A binder for this site had to meet two kinds of chemistry at once: a hydrophobic patch of leucine, tryptophan and methionine side chains on short helices, and a neighbouring polar loop carrying histidine, arginine and serine. The target was a protein sequence from plasmid pAEU601 of Komagataeibacter europaeus (Acetobacter europaeus), and the binder was an antibody Fv. All complexes were modelled, so every structure and binding outcome here is a prediction rather than a measurement.

Target sequence: MTDRDFTITELAKQLDVSIPTVSRLLNQKADVSPEMAVRLEKVLHRSAESWMAMQASYSLEKARERLGVMKQVPA

Starting heavy and light chains: VH: QVQLKESGPGLVQPSQTLSLTCTVSGFSLTSYGVNWVRQATGRGLEWMGGVMFNGNTFYNSALKSRLTITRDTSKSQVFLKMHSLQSEDTATYYCARAGFFFTLGIFAMDAWGQGTTVTVSS VL: DIQMTQSPASLSASLGETVTIECRASEDIQNDLAWYQQKPGKSPQLLIYNADNLETGVPSRFSGSGSGTQYSLKINSLQSEDVASYFCQHDFQFPYTFGGGTKLELK

Numbering runs sequentially along each chain, without an antibody scheme. At the start, phenylalanines of CDR-H3 covered the target's hydrophobic patch, while light-chain Asp32 and Asp91 formed salt bridges with target Arg46. Each variant was built on the best design so far, called the reference, and compared with it.

Heavy-chain G105S with light-chain F92Y appeared to compromise predicted binding. The backbone of heavy-chain Gly105 had hydrogen-bonded to target Arg46, and light-chain Phe92 had rested against target Glu49 and Ser50. Each replacement added a hydroxyl-bearing group to the interface, but the variant could not be placed reliably, so the cause stayed open.

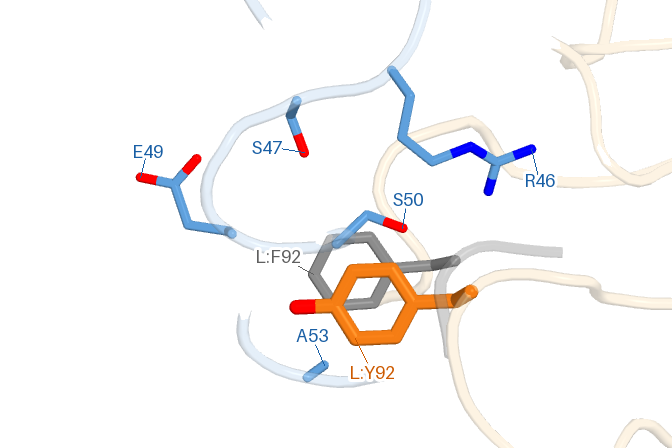
Light-chain F92Y near target Glu49 and Ser50, with the old side chain in gray, the new one in orange and target residues in blue. Each close-up shows one of several predicted models, with close polar atoms joined by dashes; the text follows the consensus of the predictions, so the two can differ.

Applied alone, light-chain F94N was predicted to be detrimental. Phe94, in CDR-L3, had lain against target Met54. No dependable complex emerged with asparagine, but a small polar amide was plausibly a poor substitute for an aromatic ring beside a methionine.

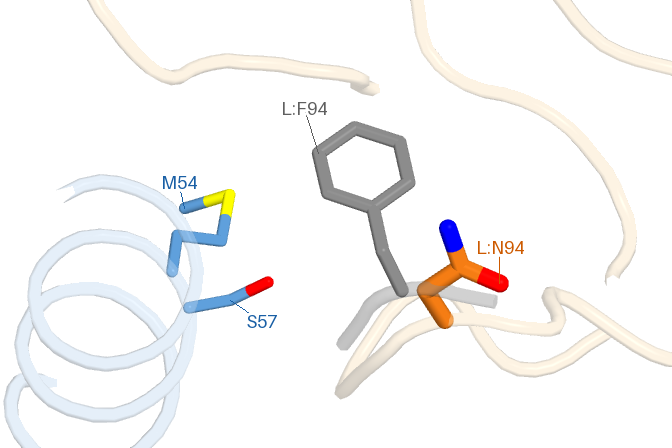
Light-chain F94N with target Met54 and Ser57.

According to the prediction, the variant with heavy-chain L104D and light-chain Y96F bound better than the reference, and it took over that role. Leu104, in CDR-H3, had contacted target Arg4 and Phe6, whereas the aspartate only grazed target Leu44 and His45. Light-chain Phe96 kept the tyrosine's contact with target Met54, and heavy-chain Phe107 lost target Trp51. Shedding a hydroxyl beside methionine, or bringing an acid near basic residues, may have helped, though the contacts showed no clear gain.

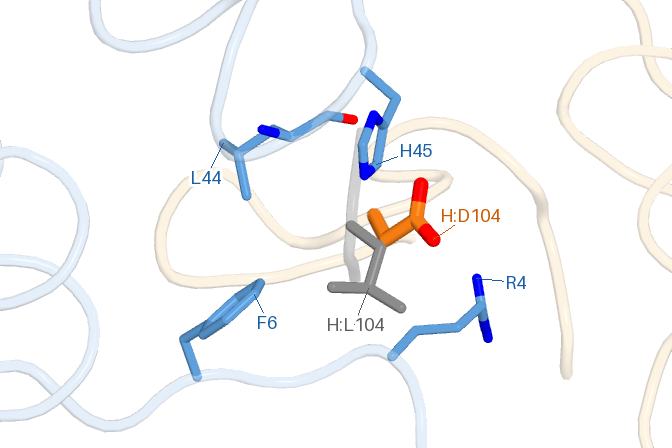
Heavy-chain L104D with target Arg4, Phe6, Leu44 and His45.

Heavy-chain F107M appeared to boost predicted binding and was carried forward. The methionine met target Arg46 and Met54, as the phenylalanine had. Around it, heavy-chain Phe100 gained contact with target Met54, Phe101 with target Leu40, and Asp110 with target Met1. A flexible, unbranched side chain probably let CDR-H3 settle more closely. In this new reference, heavy-chain Asp104 also formed a salt bridge with target Arg4 and a backbone hydrogen bond with target His45.

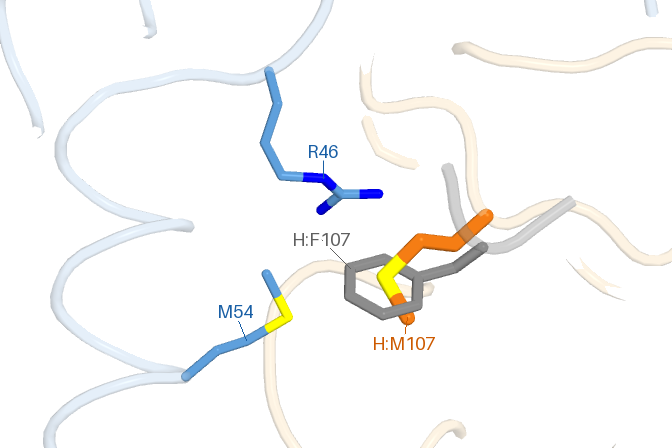
Heavy-chain F107M with target Arg46 and Met54.

Heavy-chain F58R with light-chain D32T was predicted to be detrimental. In CDR-H2, the arginine preserved the contact with target Tyr58 and added a hydrogen bond to target Ser57 and a salt bridge to target Glu61. The threonine, however, gave up the aspartate's salt bridge to target Arg46 and hydrogen bond to target Ser50, and several CDR-H3 contacts lapsed. Charge pairing at Arg46 may have mattered more than the new pairing at Glu61.

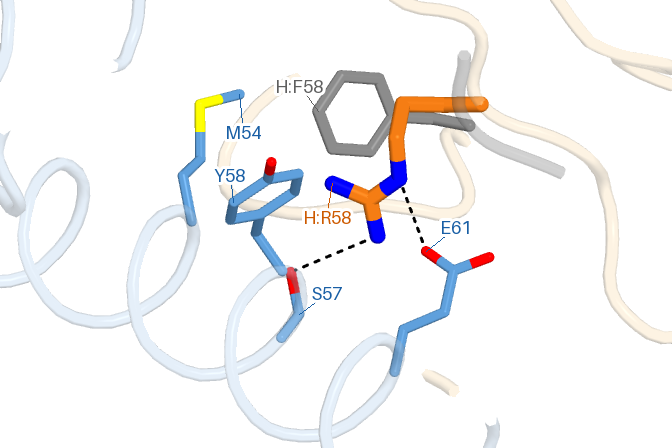
Heavy-chain F58R with target Ser57, Tyr58 and Glu61.

The variant with heavy-chain A108W and light-chain D32H and Q93F was computed to bind far worse than the reference. Trp108 found no stable partner. His32 hydrogen-bonded to target Ser47 but lacked the salt bridge to target Arg46, while Phe93 spread over target Ala53, Met54 and Ser57. The binder shifted, and heavy-chain Phe100 and Phe101 lost hydrophobic contacts, which the additions apparently could not repay.

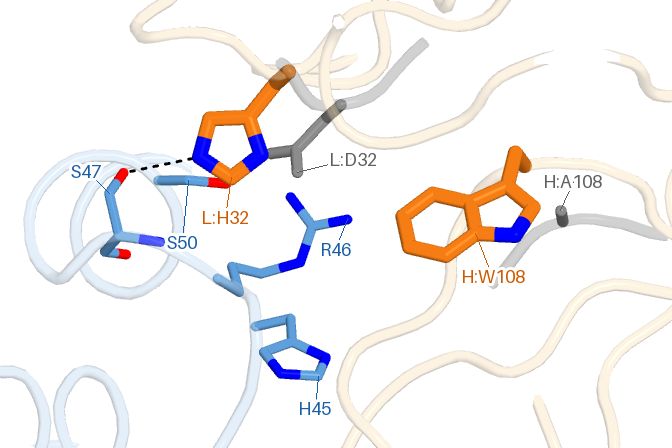
Light-chain D32H and heavy-chain A108W with target Arg46, Ser47 and Ser50.

Heavy-chain T103F with light-chain E55I and Q93F appeared to compromise predicted binding severely. Phe103 only brushed target Leu26 and Leu44, Ile55 lost the glutamate's hydrogen bond to the backbone of target Met1, and Phe93 again covered target Ala53, Met54 and Ser57. The binder moved, gaining light-chain contacts with target His45 and Ser47 but losing CDR-H2 contacts and the salt bridge from heavy-chain Lys64 to target Glu61. Extra hydrophobic bulk seemed to have displaced the interface more than extended it.

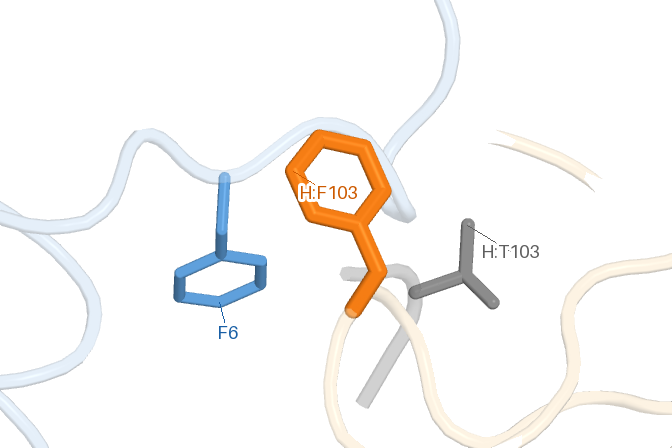
Heavy-chain T103F near target Phe6, with the old binder laid onto the new pose.

Heavy-chain F100S was predicted to be roughly neutral and was not kept. The ring had rested on target Trp51 and Met54, and the serine held no lasting contact. The contacts did not explain this tolerance, although other binder residues covering the same pair may have sufficed.

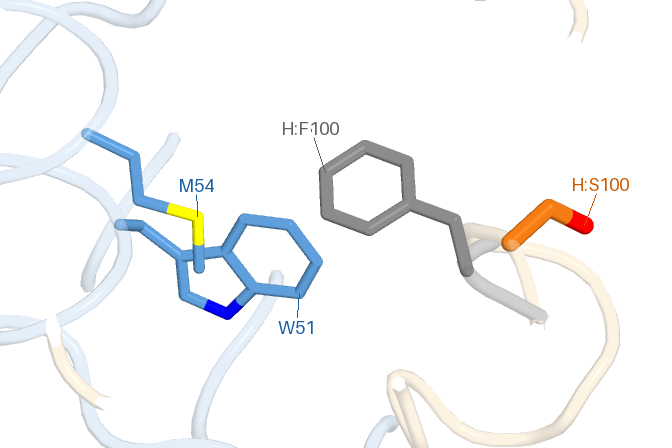
Heavy-chain F100S with target Trp51 and Met54.

In the prediction, the variant with heavy-chain I106V and light-chain N53Y and F92D bound far worse. Val106 retained target Met1, and Tyr53 made fuller contact with target His45. Asp92 kept the backbone hydrogen bond to target Ser50 but lost the ring's packing against target Glu49, Ser50 and Ala53. That loss, with an acid now close to Glu49, was a likely but unisolated cause.

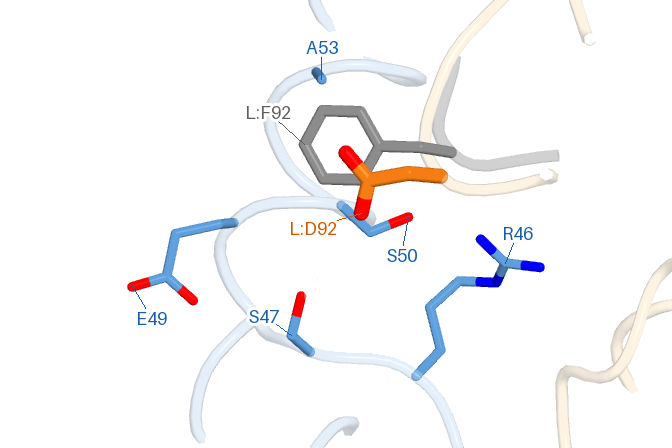
Light-chain F92D with target Glu49, Ser50 and Ala53.

Heavy-chain Y32R, F101G and D104G together appeared to weaken predicted binding. Arg32, in CDR-H1, gained a salt bridge to target Asp5. The glycines, though, gave up the packing of Phe101 on target Leu26, Leu40 and Trp51 and the bonds from Asp104 to target Arg4 and His45. Heavy-chain Phe102 picked up target Leu25 and Trp51, probably too little compensation for a stripped and more flexible loop.

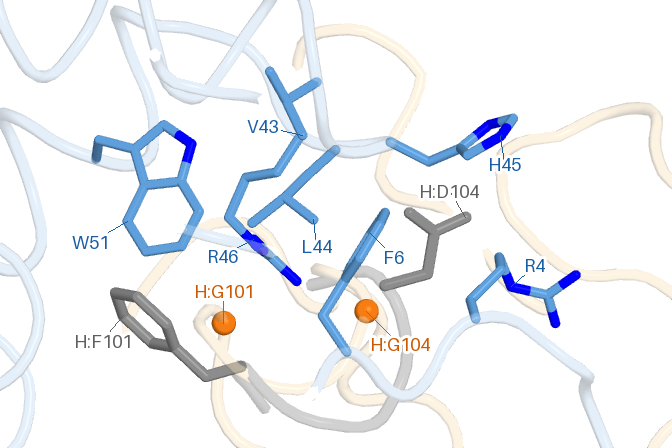
Heavy-chain D104G and F101G with target Arg4, His45 and Trp51.

Heavy-chain T57V was predicted to be about neutral, and the reference stood. This CDR-H2 threonine had scarcely reached target Glu61, and the similarly shaped valine had no steady partner. The binder shifted and shed some contacts, including that of heavy-chain Asp104 with target Arg4, without an evident cost.

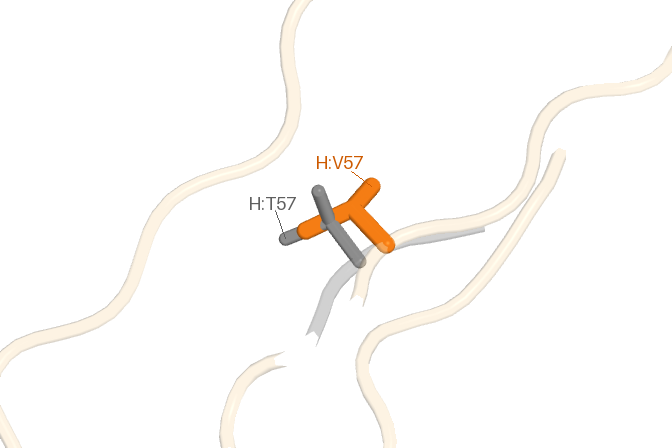
Heavy-chain T57V, with no target residue close enough to be drawn.

The variant with heavy-chain Y32H and D104Q and light-chain F92Q was modelled as binding far worse. His32 only skimmed target Asp5. Gln104 kept the backbone bond to target His45 and added another hydrogen bond there, but could not form the salt bridge to target Arg4. Gln92 bonded to target Ser50 while losing target Glu49 and Ala53. Neutral amides seemed inadequate substitutes for the charge, the ring, or both.

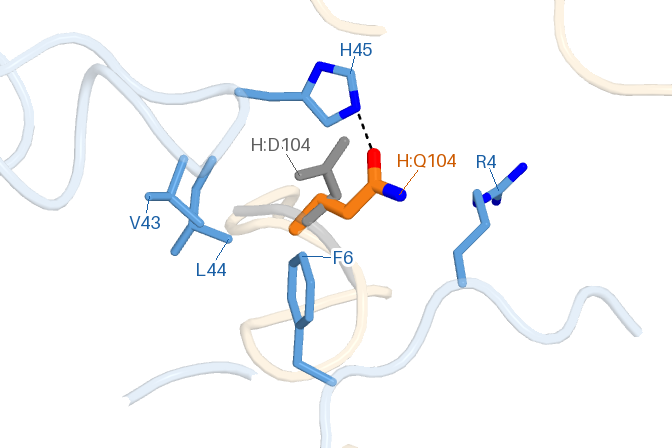
Heavy-chain D104Q with target Arg4, Leu44 and His45.

Heavy-chain N54D, D104P and I106V together appeared to compromise predicted binding severely. Asn54 had hydrogen-bonded to the backbone of target Leu26, Asp104 to that of target His45, and Ile106 had touched target Met1. No trustworthy complex was obtained. Aspartate lacks asparagine's side-chain donor, and proline lacks a backbone NH and restricts the loop, so either could have contributed.

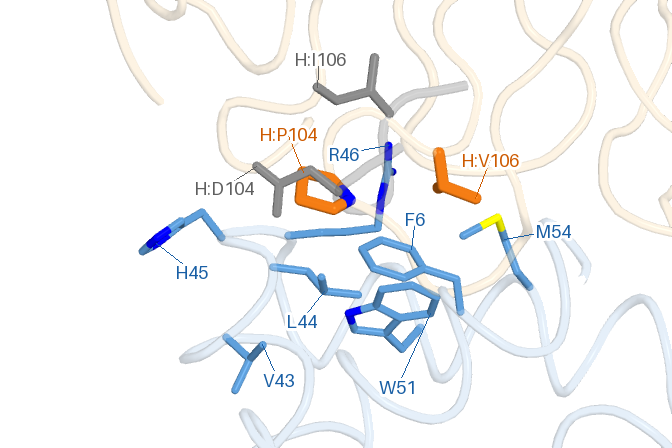
Heavy-chain D104P and I106V with target Leu44, His45 and Arg46.

Heavy-chain D104P with light-chain D91E was predicted to be strongly detrimental. The binding mode was again unresolved, which added to the suspicion on proline. However, Asp91 had held target Arg46 through both its backbone and its carboxylate, and the longer glutamate might have upset that geometry despite keeping the charge.

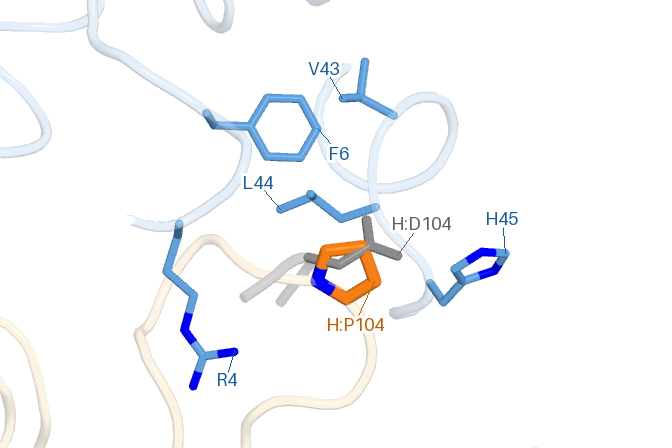
Heavy-chain D104P with target Arg4, Leu44 and His45.

According to the prediction, the variant with heavy-chain A98S and F101W and light-chain Q30H bound better, and it became the reference. Trp101 kept target Leu26, Leu40 and Trp51 and reached further, to target Leu25 and Val32. His30, in CDR-L1, added target Glu49 to the existing contact with target Ser47, while Ser98, like the alanine, had no steady target contact. Fuller coverage of the hydrophobic patch by the indole was the most plausible explanation, though it was not tested alone.

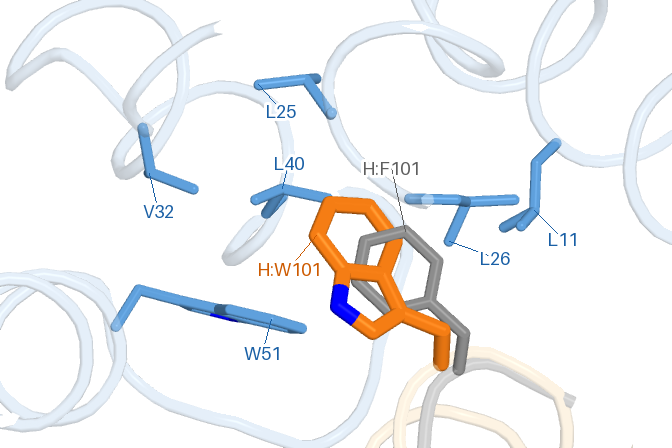
Heavy-chain F101W with target Leu25, Leu26, Val32, Leu40 and Trp51.

Heavy-chain Y32L with D104I appeared to compromise predicted binding heavily. Leu32 lost the tyrosine's marginal contact with target Met1. Ile104 lost the packing and backbone bond to target His45 and merely grazed target Leu44, while heavy-chain Phe100 and Trp101 gave up hydrophobic contacts. A branched nonpolar residue may have disturbed the loop's shape, and with it the neighbouring rings.

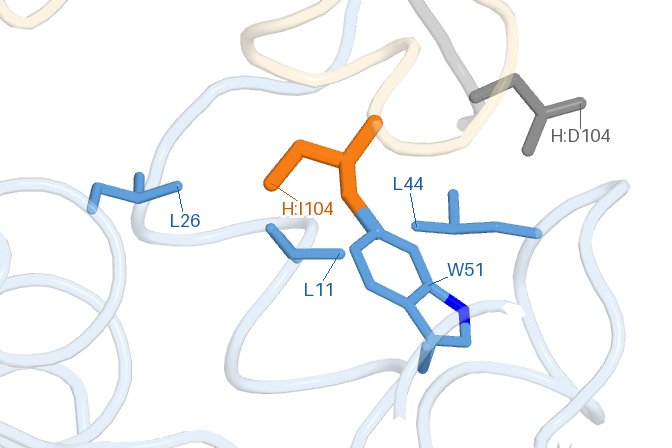
Heavy-chain D104I with target Leu26, Leu44 and Trp51, with the old binder laid onto the new pose.

The best design overall carried heavy-chain A98S, F101W, L104D and F107M with light-chain Q30H and Y96F. It was predicted to bind far better than the start, with moderate confidence in its modelled interface.

Final heavy and light chains: VH: QVQLKESGPGLVQPSQTLSLTCTVSGFSLTSYGVNWVRQATGRGLEWMGGVMFNGNTFYNSALKSRLTITRDTSKSQVFLKMHSLQSEDTATYYCARSGFWFTDGIMAMDAWGQGTTVTVSS VL: DIQMTQSPASLSASLGETVTIECRASEDIHNDLAWYQQKPGKSPQLLIYNADNLETGVPSRFSGSGSGTQYSLKINSLQSEDVASYFCQHDFQFPFTFGGGTKLELK

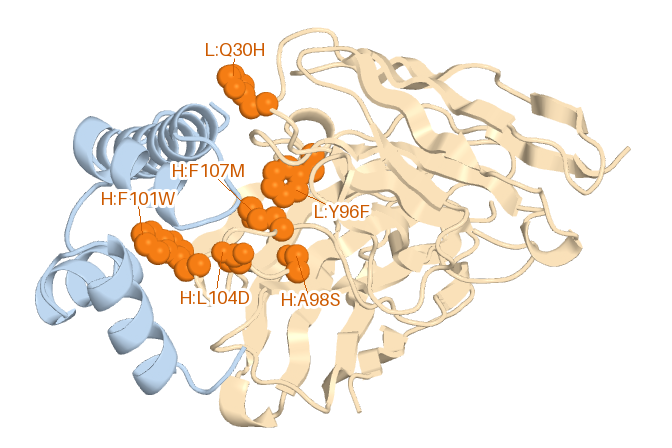
The final complex, with the target in pale blue, the binder in pale orange and side chains that differ from the start as orange spheres.

For this target, the predictions favored a large aromatic at heavy-chain 101, covering target Leu25, Leu26, Val32, Leu40 and Trp51, and a flexible methionine at heavy-chain 107, against target Arg46 and Met54. They favored keeping aspartates at light-chain 32 and 91 around Arg46, with heavy-chain Gly105 bonding to it and heavy-chain Asp104 beside target His45. Phenylalanine suited light-chain 92, over target Glu49 to Ala53, and light-chain 94 and 96, near Met54. Only the preferences at heavy-chain 107 and light-chain 94 rested on single replacements, as did the tolerance seen at heavy-chain 57 and 100.

The predictions argued against proline or isoleucine at heavy-chain 104, polar substitutes for the CDR-L3 rings at 92 and 94, and combinations of added bulk that moved the binder. New peripheral salt bridges did not rescue variants that had given up the pairing with Arg46 or the cover over the hydrophobic patch.